Student: The target is UPF0102 protein DC094_02345 from Pelagibaculum spongiae.

Target sequence: MEHFSSLRLWQKKERQAERFLIEQGLKLLGRNFHCKHGEIDLIMKDRQTLVFVEVRYRNNSRHGSPAASVSPSKQNKIRKSAQIYLQRYVHRNSMEPRCRFDVISLQPGKTNWLPGAF

Starting minibinder sequence: QLGISFEELTEENVKKYSKRDLFIIALDELEKQGGNPEAVEKIKEYLKNGGSLKRAYKKFKGVIYSVERPDFDPEAFLERFLDLHDILEKSQ

In silico complex, binder last:
Amino acid sequence: MEHFSSLRLWQKKERQAERFLIEQGLKLLGRNFHCKHGEIDLIMKDRQTLVFVEVRYRNNSRHGSPAASVSPSKQNKIRKSAQIYLQRYVHRNSMEPRCRFDVISLQPGKTNWLPGAF
Amino acid sequence: QLGISFEELTEENVKKYSKRDLFIIALDELEKQGGNPEAVEKIKEYLKNGGSLKRAYKKFKGVIYSVERPDFDPEAFLERFLDLHDILEKSQ
């Protein structure tokens, strides 16, 4: 039932993914970046690499696959949004970092981190 | 406009409004705080056309974190929205 996926649960899951990545040594640069092309859930820094993160939550693992595919359309929106962020980052910091797109797939009791998923 | 501001909402009076109304009231406040009016309007139209609350929420958070005022606290705003939303969900 859709009532059981309350907005607060979703918010807690995004914070869970953020904490997990911080524990892996990444630094938080931003949350919920928005531009005309779309949204990015988390923007992190992994050493010299700028990491754009999509957070997904699955209530169960019915298909058994931990690799939650982000649709090509969604990937394109994330790439375009990342490009806007990157342009601002380069202007502000006077350096061009490497970039990576990660997926965090959350399931009850399991965090599946897919670095460089697309 | 629903005739009440986000700051005037309480645990009691929020029960008179729908979950969609709560989004509209909060979006009006975000616009006052410097949120992009075009983004606010797009979310309102999506909601009025029967769009899903989960998708609206994702876009709504984008507006929250885009507000550039130094005295605006996006975490506090979002927490208050979620508190009011929780009350509506329980009262349904």

Tutor: All structures here are computed, and each change in binding reflects how a structure prediction model rates that variant's interface, not a measurement.

Student: The first round makes E12N+Y65N in the binder. What happens?

Tutor: The pair is predicted to impair binding. Y65, on binder helix 4, lies against target R31 and N32. Asparagine hydrogen-bonds to N32 but loses the contact with R31. Binder position 12, on helix 1, has no steady target contact either way, so losing the ring is the likelier cause, though neither mutation is tested alone.

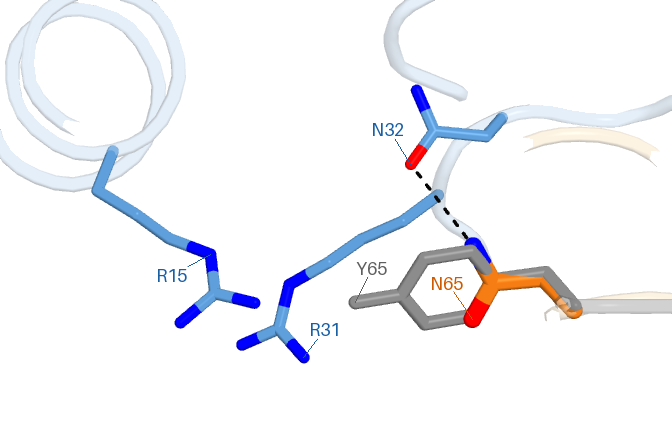
Y65N near target R15, R31 and N32, with the old side chain gray, the new one orange and target residues blue. Each close-up shows one of several predicted models, with close polar atoms joined by dashes; the description keeps to bonds found in a majority of the models.

Student: What about Y57I, also on helix 4?

Tutor: The modelled interface deteriorates. The tyrosine rests against target L7 and W10 and hydrogen-bonds to Q11, while isoleucine keeps only L7. Elsewhere, binder K59 gains contact with target H34, and binder D86 stops nestling against target R8. Hydrophobicity alone seems a poor substitute for tyrosine's reach and hydroxyl, and the starting design stays.

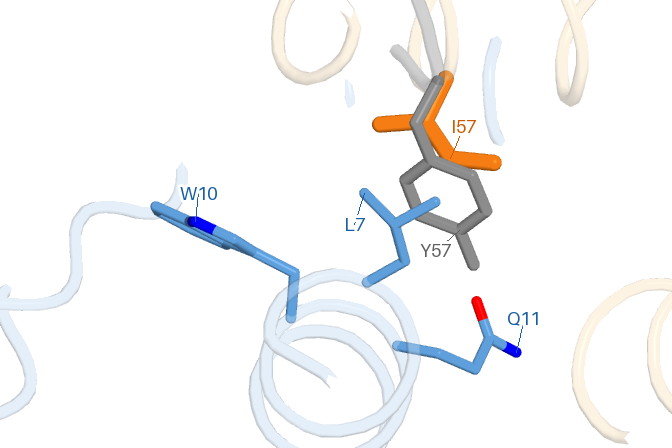
Y57I with target L7, W10 and Q11.

Student: How does E79Y on helix 5 fare?

Tutor: It is predicted to improve binding. The glutamate's salt bridge with target R8 gives way to a tyrosine lying against target Q11, and binder D86 gains contact with target F4. Binder D83 and D86 also pair with R8, so E79's charge may be redundant and a broad ring more useful. This becomes the best design so far.

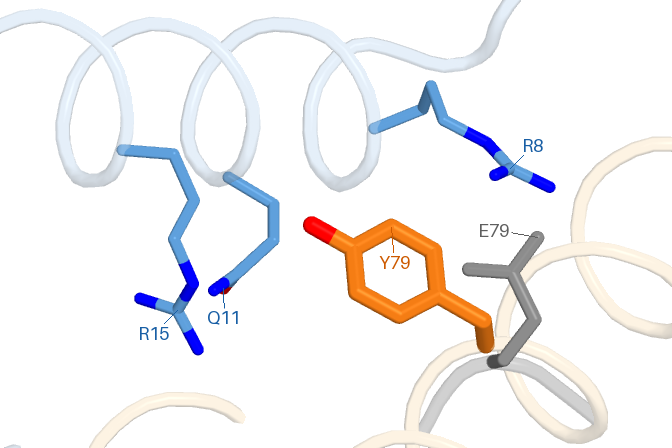
E79Y with target R8, Q11 and R15.

Student: With Y79 in place, what does K59A do?

Tutor: Predicted binding is essentially unchanged. The helix 4 lysine forms a salt bridge with target E39, whereas alanine only grazes H34 and E39. Binder D86 also loses its contact with target F4. That salt bridge appears to contribute little, but with no gain, K59 stays.

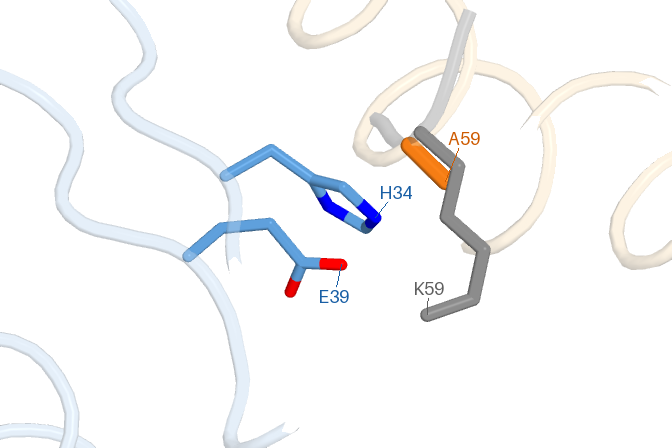
K59A with target H34 and E39.

Student: And K54F?

Tutor: The modelled interface deteriorates sharply. Binder K54, on helix 4, lies against target W10, and lysine's long, flexible chain is well suited to an indole surface. With phenylalanine, the binder can no longer be placed reliably, so there are no new contacts to read. A rigid ring may not fit, or the charge may matter.

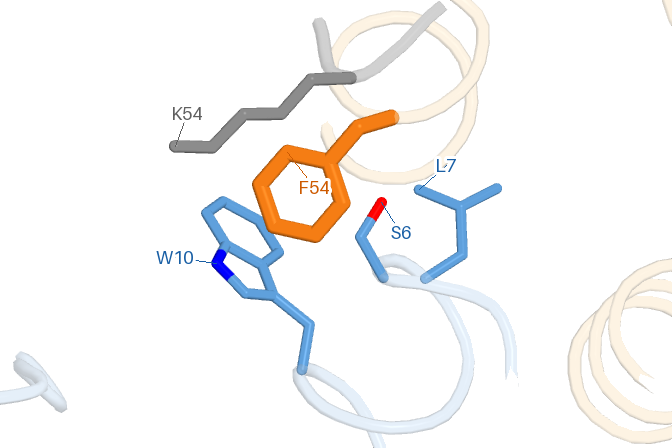
K54F, laid onto the earlier design's pose, with target S6, L7 and W10.

Student: What comes of L82I?

Tutor: It is predicted to impair binding. L82, on helix 5, sits against target L7, R8 and Q11. Isoleucine loses L7, and binder D86 loses both its contact with target F4 and its hydrogen bond to the S5 backbone. The two side chains are the same size, so branching closer to the backbone probably spoils the fit.

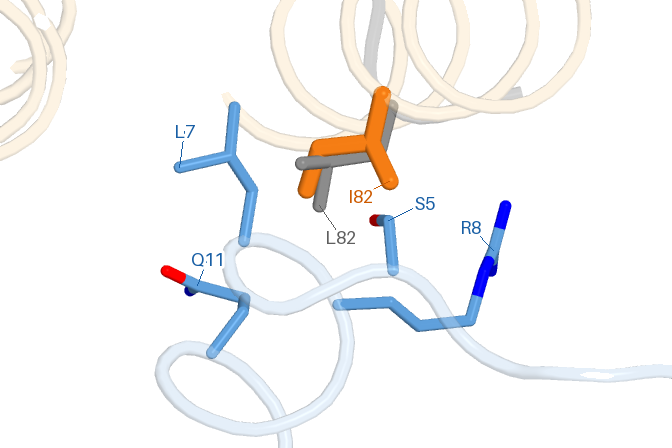
L82I with target S5, L7, R8 and Q11.

Student: The next round combines E75P+D83Q. What is the result?

Tutor: A large deterioration of the modelled interface, with no dependable placement of the binder. Both acids are on helix 5: E75 forms salt bridges with target R15 and R31, and D83 with target R8. Neither replacement is charged, and proline can also disturb a helix. Either mutation could be responsible.

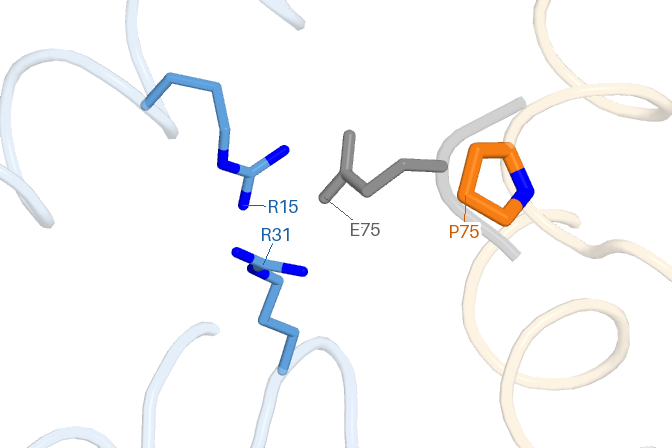
E75P with target R15 and R31.

Student: How about L82F?

Tutor: Predicted binding weakens. Phenylalanine touches target L7, R8 and Q11 just as leucine does, but its neighbours change. Binder Y57 loses its hydrogen bond to Q11 while binder Y65 gains one, and binder D86 loses its bond to the target S5 backbone. The larger ring may nudge the surrounding interface out of place. Leucine stays.

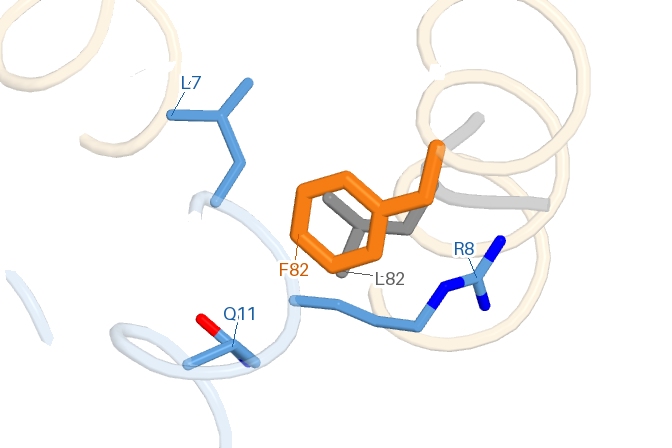
L82F with target L7, R8 and Q11.

Student: What do F81W+E89D do on helix 5?

Tutor: Together they improve the modelled interface. F81 only brushes target L7, while the larger tryptophan settles against it. E89 touches target S5, and the shorter aspartate keeps that contact while also touching and hydrogen-bonding to target H3. Binder D86 loses its contact with target F4. Either mutation, or both, could account for the gain, and both join Y79 in the best design so far.

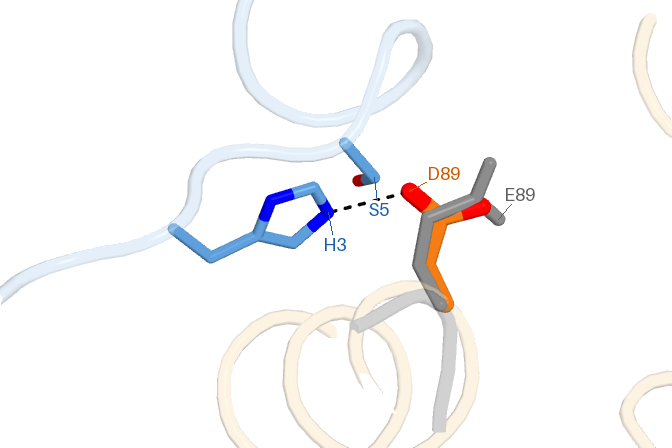
E89D with target H3 and S5.

Student: From that design, what about E75L+D83Y?

Tutor: These are predicted to impair binding severely, and the binder's position becomes uncertain. Leucine and tyrosine cannot replace the salt bridges to target R15, R31 and R8. With no proline involved this time, lost charge pairing is a plausible explanation for both rounds that change these acids, though their contributions remain unseparated.

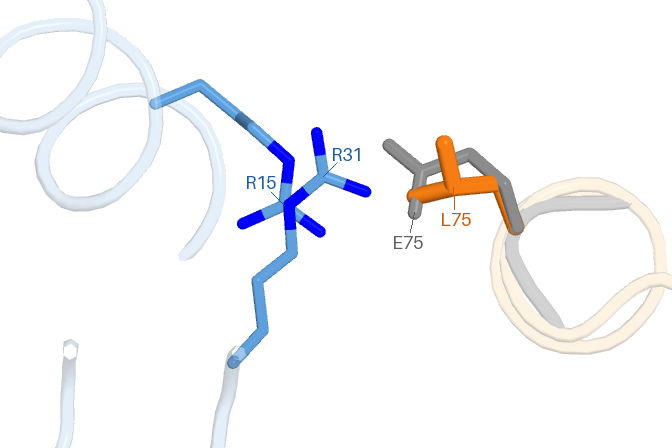
E75L, laid onto the earlier design's pose, with target R15 and R31.

Student: Does K58R on helix 4 change anything?

Tutor: The modelled interface holds about level. Lysine pairs with target D41 and sits near the like-charged target K74. Arginine does the same, adding a salt bridge to target E54 and contact with target W10. The contacts do not explain why these additions bring no benefit. K58 stays.

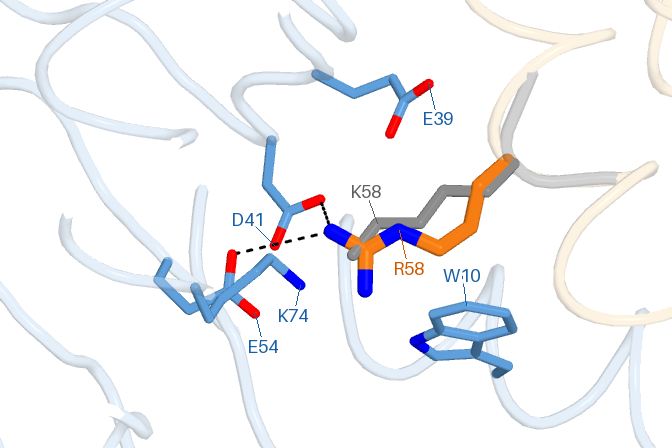
K58R with target W10, E39, D41, E54 and K74.

Student: And H85F on helix 5?

Tutor: It makes no appreciable difference to predicted binding. Histidine leans on target L7, and phenylalanine touches both L7 and S5. Either flat ring seems able to cover the leucine, so H85 is kept.

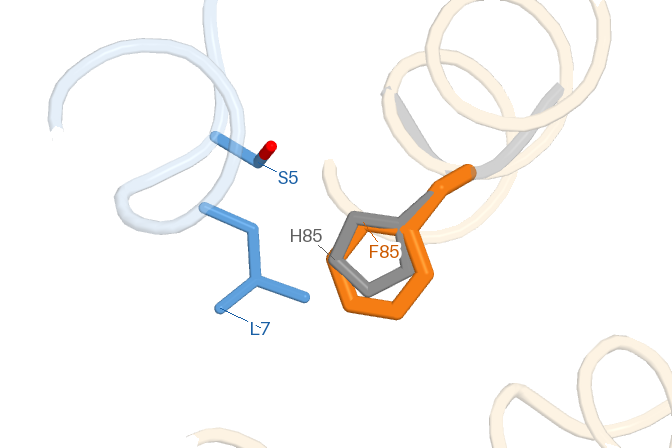
H85F with target S5 and L7.

Student: What happens with K59F?

Tutor: The modelled interface deteriorates. Lysine touches target H34 and pairs with target E39, while phenylalanine keeps only H34. Alanine gives up the same salt bridge without a penalty, albeit in an earlier design, so charge loss is unlikely to be the whole story. A bulky, nonpolar ring may sit poorly beside these polar residues.

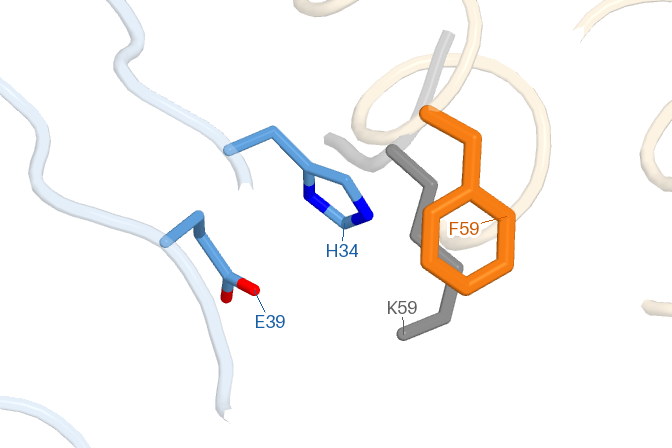
K59F with target H34 and E39.

Student: How does G62Q turn out?

Tutor: It is predicted to impair binding greatly. G62, on helix 4, makes only glancing contact with target N32 and H34. Glutamine presses against H34 and hydrogen-bonds to it, which looks favorable and does not explain the result. Perhaps glycine permits a close approach that a longer side chain obstructs.

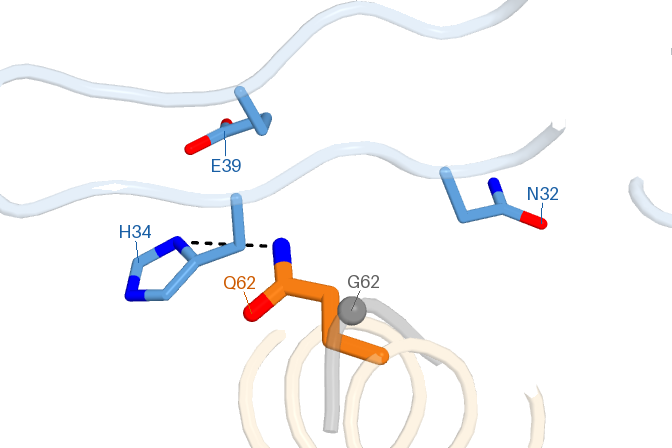
G62Q with target N32, H34 and E39.

Student: What is the outcome of K54L+Y79M?

Tutor: Predicted binding falls steeply, leaving no trustworthy arrangement of the complex. The mutations replace both the lysine against target W10 and the tyrosine against target Q11. Since K54F alone is similarly damaging, a hydrophobic replacement at binder position 54 is suspect, but methionine at 79 may contribute too.

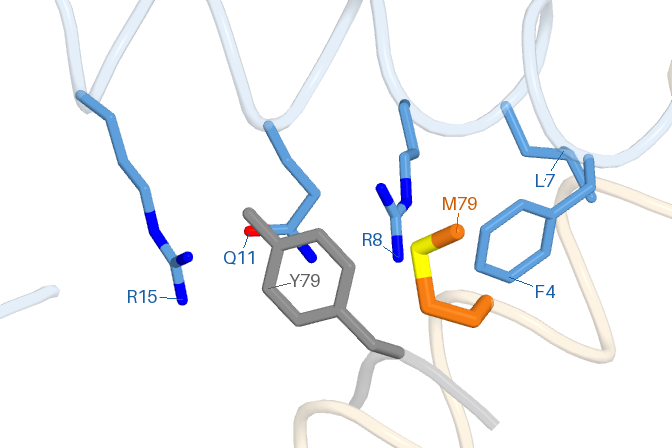
Y79M with target F4, L7, R8, Q11 and R15.

Student: And E75Y+D89N?

Tutor: The modelled interface deteriorates drastically, and no reliable binding position emerges. Tyrosine removes the charge facing target R15 and R31, while asparagine neutralizes the aspartate beside target H3 and S5. Asparagine keeps a similar shape and can still hydrogen-bond, so I suspect E75Y more, though the pair cannot establish that.

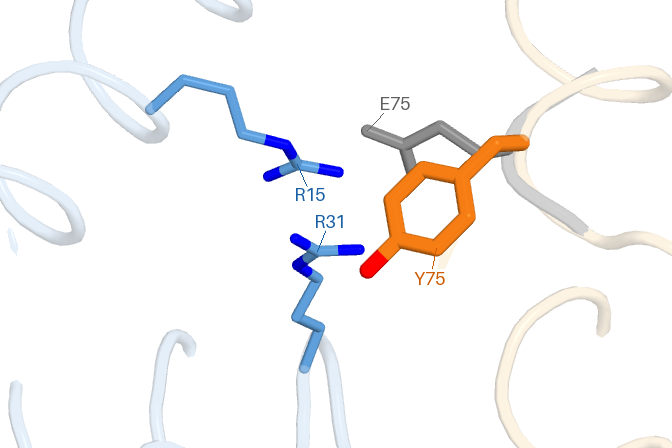
E75Y, laid onto the earlier design's pose, with target R15 and R31.

Student: What about K61Y+E75D?

Tutor: That pair is predicted to impair binding heavily, with the binder's placement again unresolved. K61, on helix 4, hydrogen-bonds to target Q11, forms a salt bridge with E14 and touches N32. Tyrosine cannot supply that positive charge. Aspartate at binder position 75 stays negative but may fall short of target R15 and R31. Either change could be the cause.

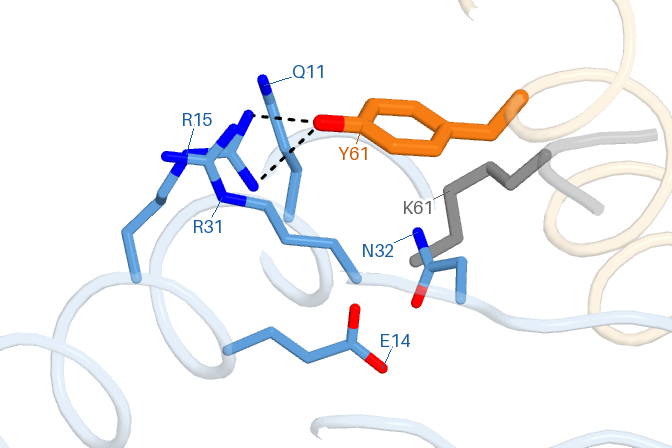
K61Y with target Q11, E14, R15, R31 and N32.

Student: How does L82Q fare?

Tutor: The modelled interface suffers a large deterioration, and the complex has no convincing arrangement. Glutamine puts a polar amide where leucine meets target L7, R8 and Q11. Taken with the milder losses from isoleucine and phenylalanine, this suggests that the site needs both a nonpolar side chain and leucine's shape.

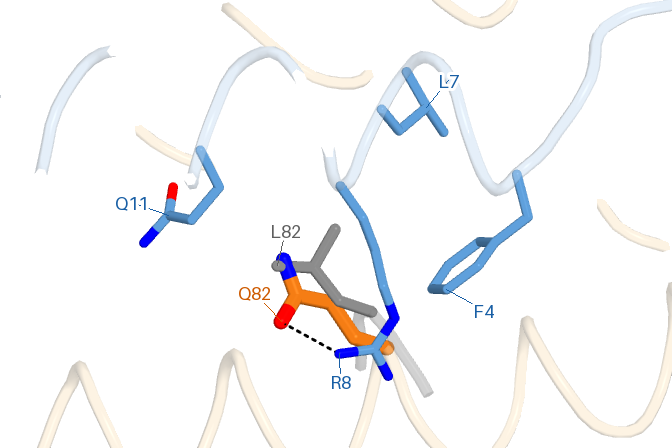
L82Q with target F4, L7, R8 and Q11.

Student: Which design is best overall?

Tutor: The one carrying E79Y+F81W+E89D. It is predicted to bind better than the starting design, and its interface is modelled with confidence.

Final sequence: QLGISFEELTEENVKKYSKRDLFIIALDELEKQGGNPEAVEKIKEYLKNGGSLKRAYKKFKGVIYSVERPDFDPEAFLYRWLDLHDILDKSQ

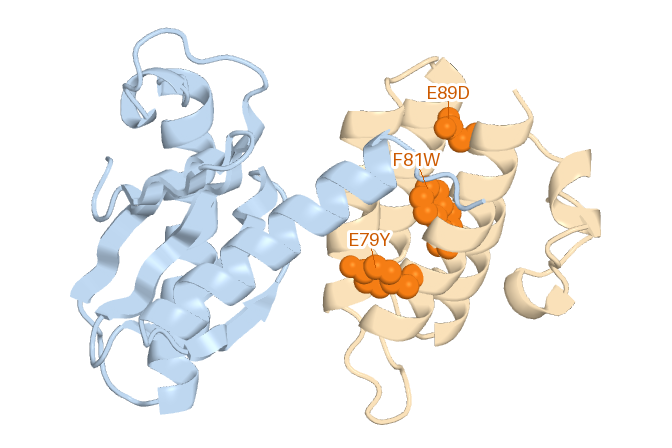
The whole final complex, with the target pale blue, the binder pale orange and side chains that differ from the start as orange spheres.

Student: So what does this target want from a binder?

Tutor: The predictions favor close coverage of the target helix bearing L7, R8, W10 and Q11, supplied by binder helices 4 and 5. The best-supported choices on the binder are leucine at 82, tyrosine at 57 and 79, and lysine at 54. Tryptophan at 81, against target L7, and aspartate at 89, beside target H3 and S5, are favored as a pair.

Around that core, the modelled interface pairs opposite charges: binder E75 with target R15 and R31, binder D83 and D86 with target R8, and binder K61 with target E14. These look worth keeping, as does binder Y65 against target R31 and N32. However, the evidence for 61, 65, 75 and 83 comes only from paired mutations, and D86 is never changed.

There is latitude on the binder for lysine or arginine at 58, histidine or phenylalanine at 85, and lysine or alanine at 59. The predictions argue against phenylalanine at 54 or 59, isoleucine at 57, glutamine in place of G62, and a polar, bulkier or differently branched side chain at 82. They favor side chains that fit their surroundings, and an extra contact alone does not ensure better predicted binding.